Substitutions in a minibinder against RuvC

The target was the bacterial crossover junction endodeoxyribonuclease RuvC: MQTPSAPSPVRILGIDPGSRITGYGVIELVGLVPRYVASGCIRTADGALEQRLAQIYAGLSEVVGLHRPTAVAIERVFMAKNPDSALKLGQARGAALVCMANHGLAVDEYAARQIKQAVTGQGGADKLQVQHMVTAILQLAAAPQADAADALAIALTHAYASQSPQALSTRGAGRRRSSGRWRLS

The starting binder, and first working design, was: MTLEEMAREAARGGLIGFNQKLLVVRDDPPAIAEMLRRFVELKGLSPEEAEEARRQADRFLDGYREVFQ

This is the structural model for those sequences.
Amino acid sequence: MQTPSAPSPVRILGIDPGSRITGYGVIELVGLVPRYVASGCIRTADGALEQRLAQIYAGLSEVVGLHRPTAVAIERVFMAKNPDSALKLGQARGAALVCMANHGLAVDEYAARQIKQAVTGQGGADKLQVQHMVTAILQLAAAPQADAADALAIALTHAYASQSPQALSTRGAGRRRSSGRWRLS
Amino acid sequence: MTLEEMAREAARGGLIGFNQKLLVVRDDPPAIAEMLRRFVELKGLSPEEAEEARRQADRFLDGYREVFQ
Repeated sequence: MQTPSAPSPVRILGIDPGSRITGYGVIELVGLVPRYVASGCIRTADGALEQRLAQIYAGLSEVVGLHRPTAVAIERVFMAKNPDSALKLGQARGAALVCMANHGLAVDEYAARQIKQAVTGQGGADKLQVQHMVTAILQLAAAPQADAADALAIALTHAYASQSPQALSTRGAGRRRSSGRWRLS
Repeated sequence: MTLEEMAREAARGGLIGFNQKLLVVRDDPPAIAEMLRRFVELKGLSPEEAEEARRQADRFLDGYREVFQ
């Protein structure tokens, strides 16, 4: 039996949207060390785009229902290589965002370089390097599927941001920053 | 930037911020130990929490060395 007298853990859902495969990762932050909760993929069936987007929505809604995250993180899309891929990614991303909004969950966005820097210390890391570091940080027995690993990396990045007083008081309240110390003394 | 300044910045960013600062001194075991000690002190970690932080830092550094040499 567990009582709520202790601080509640923060559950963070990371989302790696994709038209065919959408990755998700859930971690829990109690105190300082993030811990693995769940990860996996939502794979859409062949069919019309609107039906595939509905499958993404339904899958993510199920993940929210199962794991009850209180924070959501997604990768910020900045550029895409070709118009068709960009549209499909944007549509899948839109389905995910609407799903979170309907669950009353705010979504924080992180650039690819931020995610790589947070997880590996190297903003230019490749996917395998990120996957390896996710596995090491979360003490996983094996590397997750690539899209799930990317989603976990996004969740870990949010864990870093949420532990920072700078994230809580970007305006600062002191002289710990120059013009821009962590704000306040 | 001194070790004290790095530890203070790391304490503000929690364990993941500490891991990022550890990379600056990753080849200097005495500096690593001193940064951990200062981080534990600044965060007011219990002995158990301090040991968790040490183990996590080791996992991060070991993982980093395996993929970035």

All structures and binding outcomes here came from computation, not measurement.

The first variant changed binder glutamine 20, in helix 2, to valine. The glutamine had hydrogen-bonded to the backbone of target Gln117. With valine in place, the binder was predicted to fall far short of the working design. No reliable pose emerged, perhaps partly because valine's side chain cannot form hydrogen bonds.

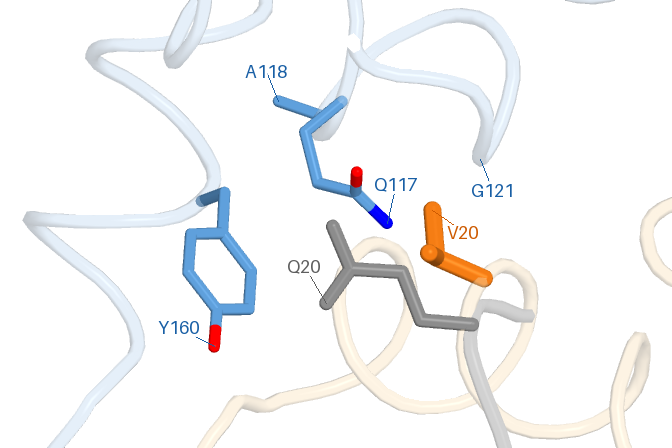
Glutamine 20 (gray) to valine (orange), overlaid on the earlier pose, with target Gln117, Ala118 and Tyr160 in blue. Only one of the repeated predictions is pictured each time, with dashes for its possible hydrogen bonds; the text counts only contacts that most of the models share.

Next came glycine 13 to isoleucine in helix 1, where the glycine had grazed target Tyr160, Gln163, Ser164 and Pro165. Predicted affinity worsened sharply. The binder could not be placed with confidence, suggesting that this close approach left no room for a branched side chain.

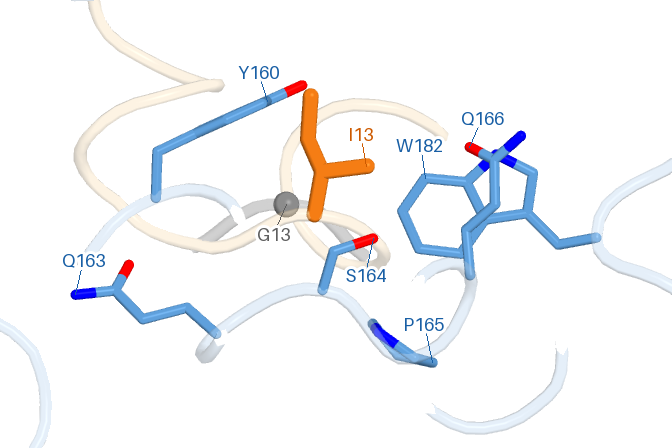
Glycine 13 to isoleucine, overlaid near target Tyr160, Gln163, Ser164 and Pro165.

In helix 4, valine 67 to leucine replaced a residue that lay against target Gln129 and His132, its backbone hydrogen-bonded to Gln129. This variant greatly underperformed the working design in modelled binding. It had no dependable pose, so a poor fit for the longer side chain was only a possible explanation.

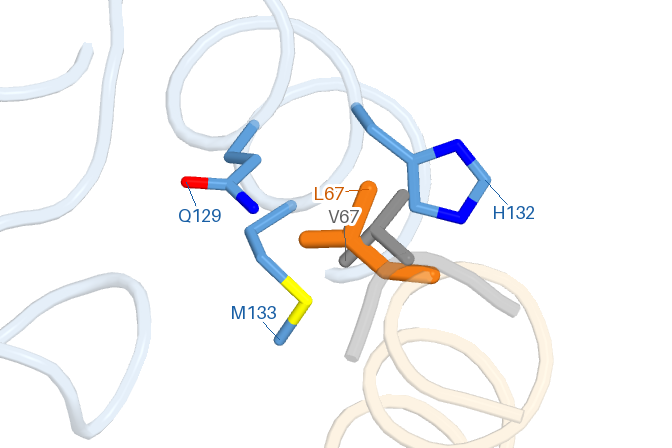
Valine 67 to leucine, with target Gln129, His132 and Met133.

Alanine 53 to valine altered a helix 4 position without steady target contact. Following this substitution, the binder was expected to bind far more tightly, and it became the working design. Val53 only brushed target Leu32 and Val33, but binder Gln56 now met target Val33 and binder Val67 reached target Met133, while binder Gln20 lost its hydrogen bond. The added bulk may have seated helix 4 better.

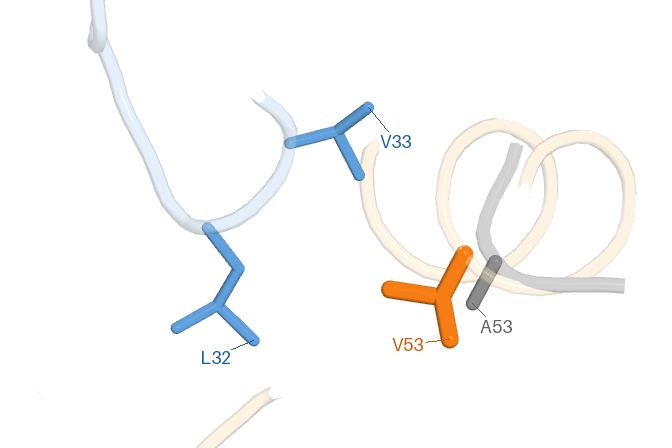
Alanine 53 to valine, beside target Leu32 and Val33.

Leucine 15 to serine and isoleucine 16 to leucine came together in helix 2. Leu15 had contacted target Leu32, Val33 and Tyr160, its backbone bonded to Gln163, while Ile16 had touched target Ala118 and Tyr160. The pair was computed to be strongly affinity-reducing. The binder adopted a different pose, with Ser15 disengaged and Leu16 against target Met133 and Ala136. Small, polar serine probably removed a hydrophobic anchor.

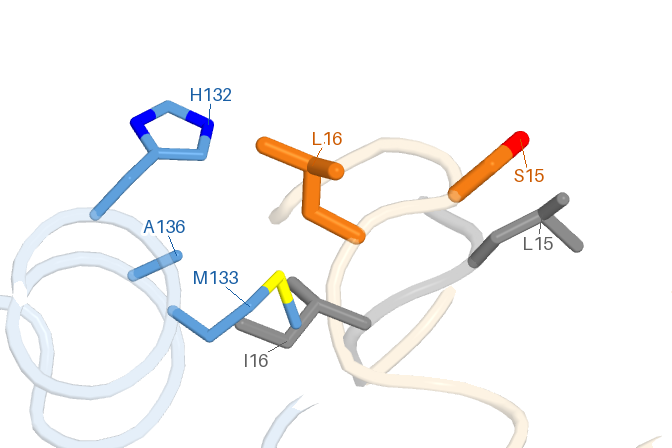
Leucine 15 to serine and isoleucine 16 to leucine, overlaid in the variant's pose near target His132, Met133 and Ala136.

Another variant combined leucine 15 to arginine with phenylalanine 60 to isoleucine. Leu15 had occupied the target patch around Val33, and Phe60, in helix 4, had rested on target Thr120, Met133 and Ile137. After these substitutions, predicted binding was far looser. No credible pose remained. Either a charge on a nonpolar patch or the missing aromatic ring could have been responsible.

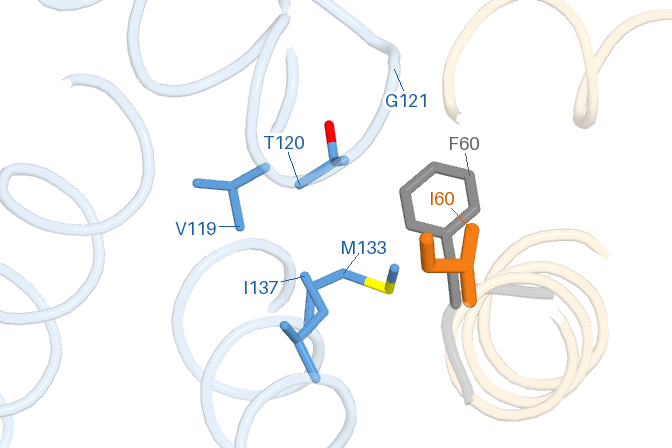
Phenylalanine 60 to isoleucine, overlaid near target Thr120, Met133 and Ile137.

Isoleucine 16 to leucine was then tried alone, at the contact with target Ala118 and Tyr160. With leucine in place, the modelled binder appeared to outbind the working design, and replaced it. Leu16 kept both partners, though binder Phe68 left target Ala125. Leucine's shape or greater helix preference may have helped. The result also pointed to serine as the liability in the earlier pair.

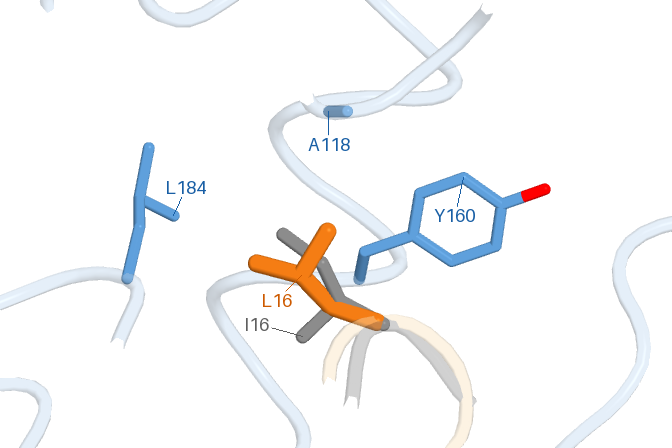
Isoleucine 16 to leucine, with target Ala118, Tyr160 and Leu184.

Valine 53 to methionine was paired with valine 67 to leucine. Val53 had skimmed target Leu32 and Val33, and Val67 had touched target His132 and Met133. Computed affinity worsened. Met53 engaged target Leu32 and Leu67 added target Gln129, but binder Leu15 lost target Leu32 and Val33, and binder Leu23 lost target Gly121. The longer side chains may have gained contact at helix 2's expense.

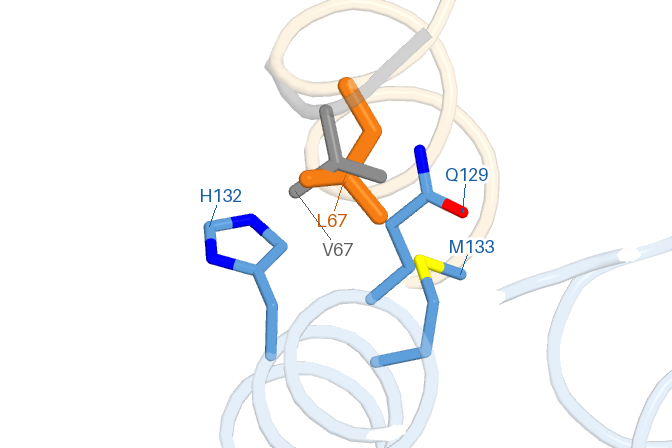
Valine 67 to leucine, beside target Gln129, His132 and Met133.

In helix 3, lysine 43 to glutamine changed a residue lying against target Leu32. This variant roughly matched the working design in predicted binding and was not kept. Gln43 only just reached the same leucine, suggesting that the contact contributed little.

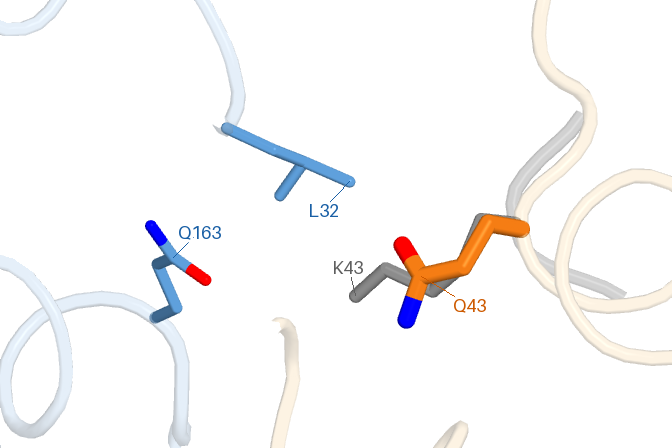
Lysine 43 to glutamine, with target Leu32 and Gln163.

Glutamate 66 to leucine replaced a helix 4 residue that touched and hydrogen-bonded to target His132. Following the substitution, the binder was expected to bind about as tightly, and glutamate stayed. Leu66 had no lasting partner, binder Val67 gained target Gln129, and binder Tyr64 lost its packing against target Gln122. The bond to histidine seemed dispensable, perhaps because water competed for it.

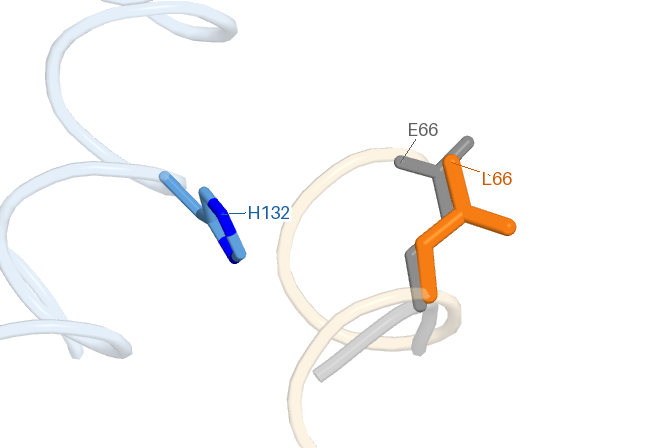
Glutamate 66 to leucine, beside target His132.

Glycine 13 to alanine came with phenylalanine 39 to methionine. Gly13 had grazed target Tyr160, Gln163 and Ser164, while Phe39, in helix 3, had leaned on target Leu32. The combination was predicted to be severely affinity-reducing. Its placement was uncertain. Crowding at position 13 would agree with the isoleucine result, but loss of the ring could also have mattered.

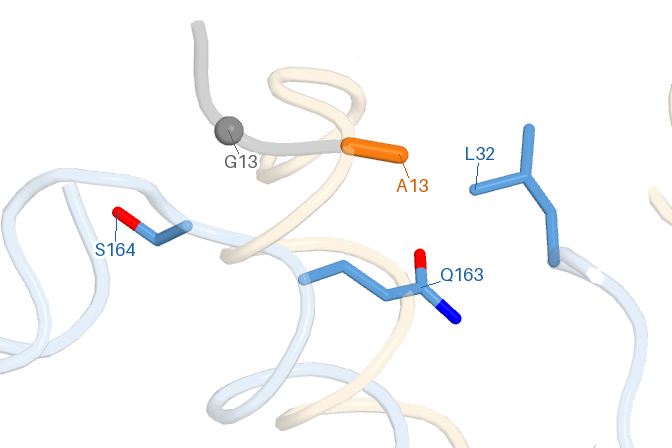
Glycine 13 to alanine, overlaid near target Leu32, Gln163 and Ser164.

Leucine 15 to tryptophan enlarged the residue lying on target Leu32, Val33 and Tyr160. After this substitution, the modelled binder likely bound far more loosely. Trp15 retained target Tyr160 and the backbone bond to Gln163 but lost both aliphatic partners. Its broad, rigid ring apparently could not fit the patch as leucine had.

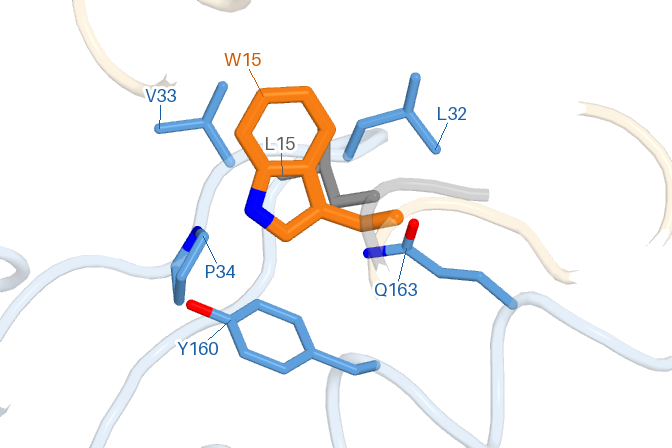
Leucine 15 to tryptophan, with target Leu32, Val33, Tyr160 and Gln163.

Methionine 35 to leucine, in helix 3, accompanied glutamine 69 to glutamate, at the binder's C terminus. Neither original residue had steady target contact. With both in place, the binder was predicted to outbind the working design, and both were carried forward. The new residues also lacked steady partners. Binder Val67 traded target Met133 for Gln129, while binder Leu15 and Leu23 eased off target Leu32 and Gly121, respectively. These contacts did not explain the gain, and neither substitution could be credited alone.

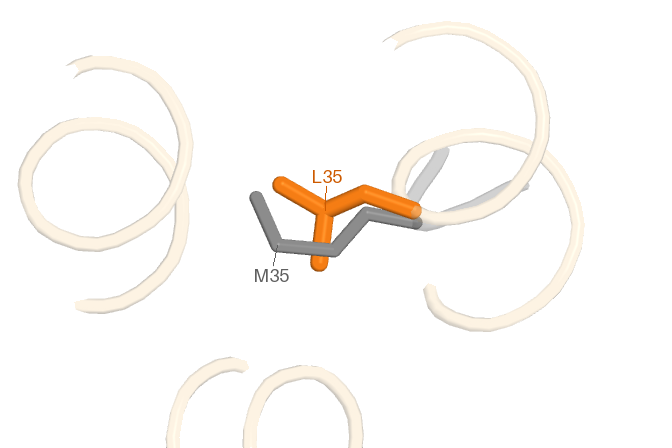
Methionine 35 to leucine, with no target residue near enough to draw.

Leucine 15 to tryptophan was repeated in this background, where the leucine touched target Val33 and Tyr160 and its backbone bonded to Gln163. Predicted affinity dropped steeply. Trp15 kept only target Tyr160, although binder Leu23 regained target Gly121. A mismatch in shape again seemed likely.

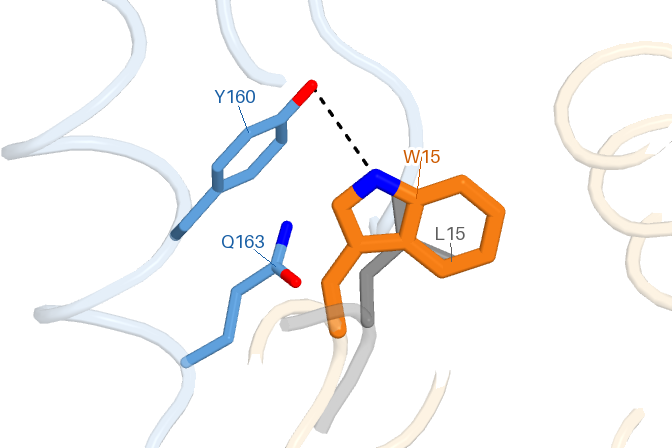
Leucine 15 to tryptophan, overlaid in the variant's pose near target Tyr160 and Gln163.

Valine 67 to asparagine put a polar group where valine had met target Gln129 and His132. This variant underperformed the working design in computed binding. Asn67 kept both partners and hydrogen-bonded to the Gln129 backbone. Binder Leu23 and Phe68 gained target Gly121 and Ala125, respectively, but binder Tyr64 lost target Met133. The new bond may not have repaid the cost of stripping water from the amide.

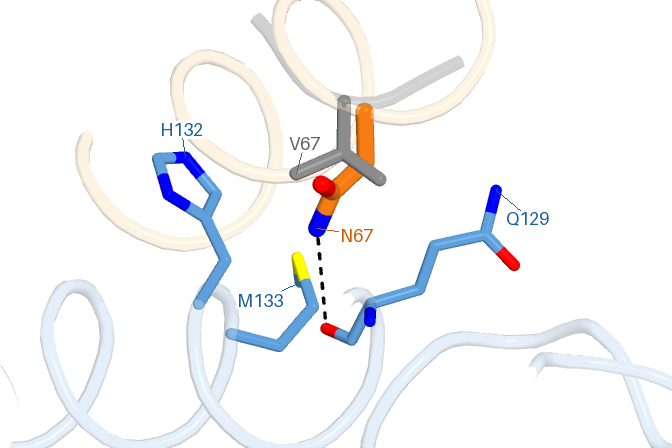
Valine 67 to asparagine, with target Gln129, His132 and Met133.

Leucine 23 to serine shortened a helix 2 residue in light contact with target Thr120 and Gly121. Following this substitution, the binder was expected to bind far less tightly. Ser23 made no persistent contact, though binder Leu15 regained target Leu32 and binder Val67 regained target Met133. So faint a lost contact hardly explained the drop; leucine may also have supported the binder's fold.

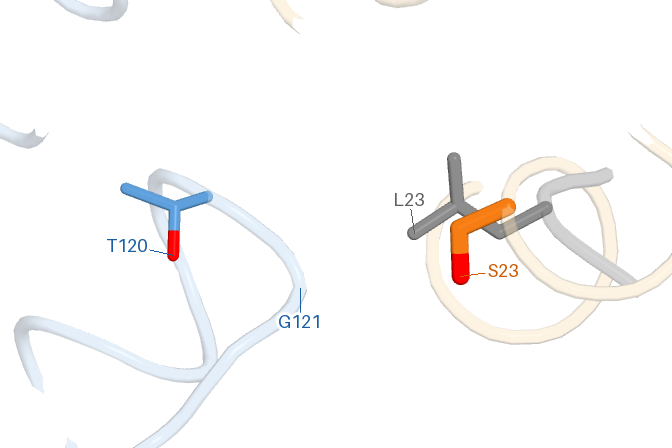
Leucine 23 to serine, beside target Thr120 and Gly121.

Valine 53 to tryptophan joined tyrosine 64 to histidine in helix 4. Val53 had brushed target Leu32 and Val33, while Tyr64 had hydrogen-bonded to target Gln122 and rested on Met133. The pair was computed to be strongly affinity-reducing. His64 preserved both interactions, and Trp53 pressed on target Leu32. Binder Gln56 gained a hydrogen bond to target Tyr160, but it and binder Leu15 left target Val33, and the backbone bond to target Gln163 disappeared. Tryptophan may have displaced these residues, though its effect was not isolated.

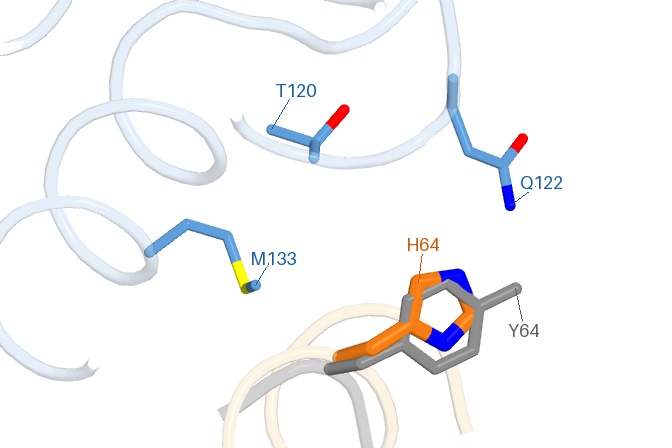
Tyrosine 64 to histidine, with target Thr120, Gln122 and Met133.

Leucine 15 to lysine was combined with phenylalanine 60 to tyrosine. Leu15 had covered target Val33 and Tyr160, and Phe60 had covered target Thr120, Met133 and Ile137. After these substitutions, predicted binding was much looser. No trustworthy pose was found. Each brought a polar group to a largely hydrophobic contact, and either might have disrupted it.

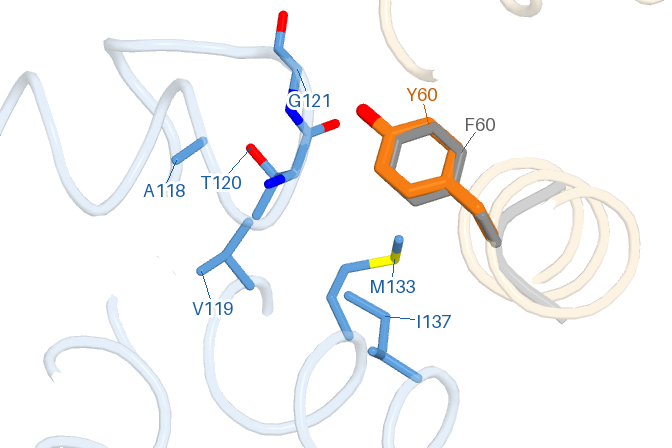
Phenylalanine 60 to tyrosine, overlaid near target Thr120, Met133 and Ile137.

The best design overall carried alanine 53 to valine, isoleucine 16 to leucine, methionine 35 to leucine and glutamine 69 to glutamate. It had a confidently modelled interface and was predicted to bind far better than the start.

Its sequence was: MTLEEMAREAARGGLLGFNQKLLVVRDDPPAIAELLRRFVELKGLSPEEAEEVRRQADRFLDGYREVFE

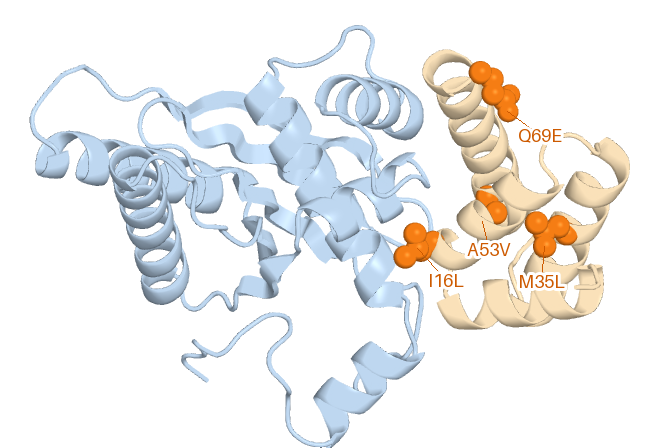
The final complex, with the target pale blue, the binder pale orange and the substituted side chains as orange spheres.

The predictions favored closely fitted nonpolar side chains on two target patches. On one, binder Leu15 and Leu16 covered target Val33, Ala118 and Tyr160, with a backbone bond to Gln163, while binder Phe39, Leu45 and Gln56 met target Leu32 or Val33. On the other, binder Phe60, Tyr64, Val67 and Phe68 spanned target Thr120, Gln122, Gln129, His132, Met133 and Ile137. Binder Arg59 added hydrogen bonds to target Gln139 and the Ile137 backbone, as binder Tyr64 did to target Gln122.

Within the binder, the predictions preferred glycine at 13, leucine at 15, 16 and 23, glutamine over valine at 20, and valine at 53 and 67. Phenylalanine at 60 looked worth keeping, although it was changed only alongside position 15. Positions 43 and 66 tolerated the substitutions tried. The predictions disfavored bulk at 13, tryptophan at 15, serine at 23, and a longer or polar residue at 67. On the weaker evidence of paired substitutions, they also argued against polar or charged residues at 15 and large side chains at 53.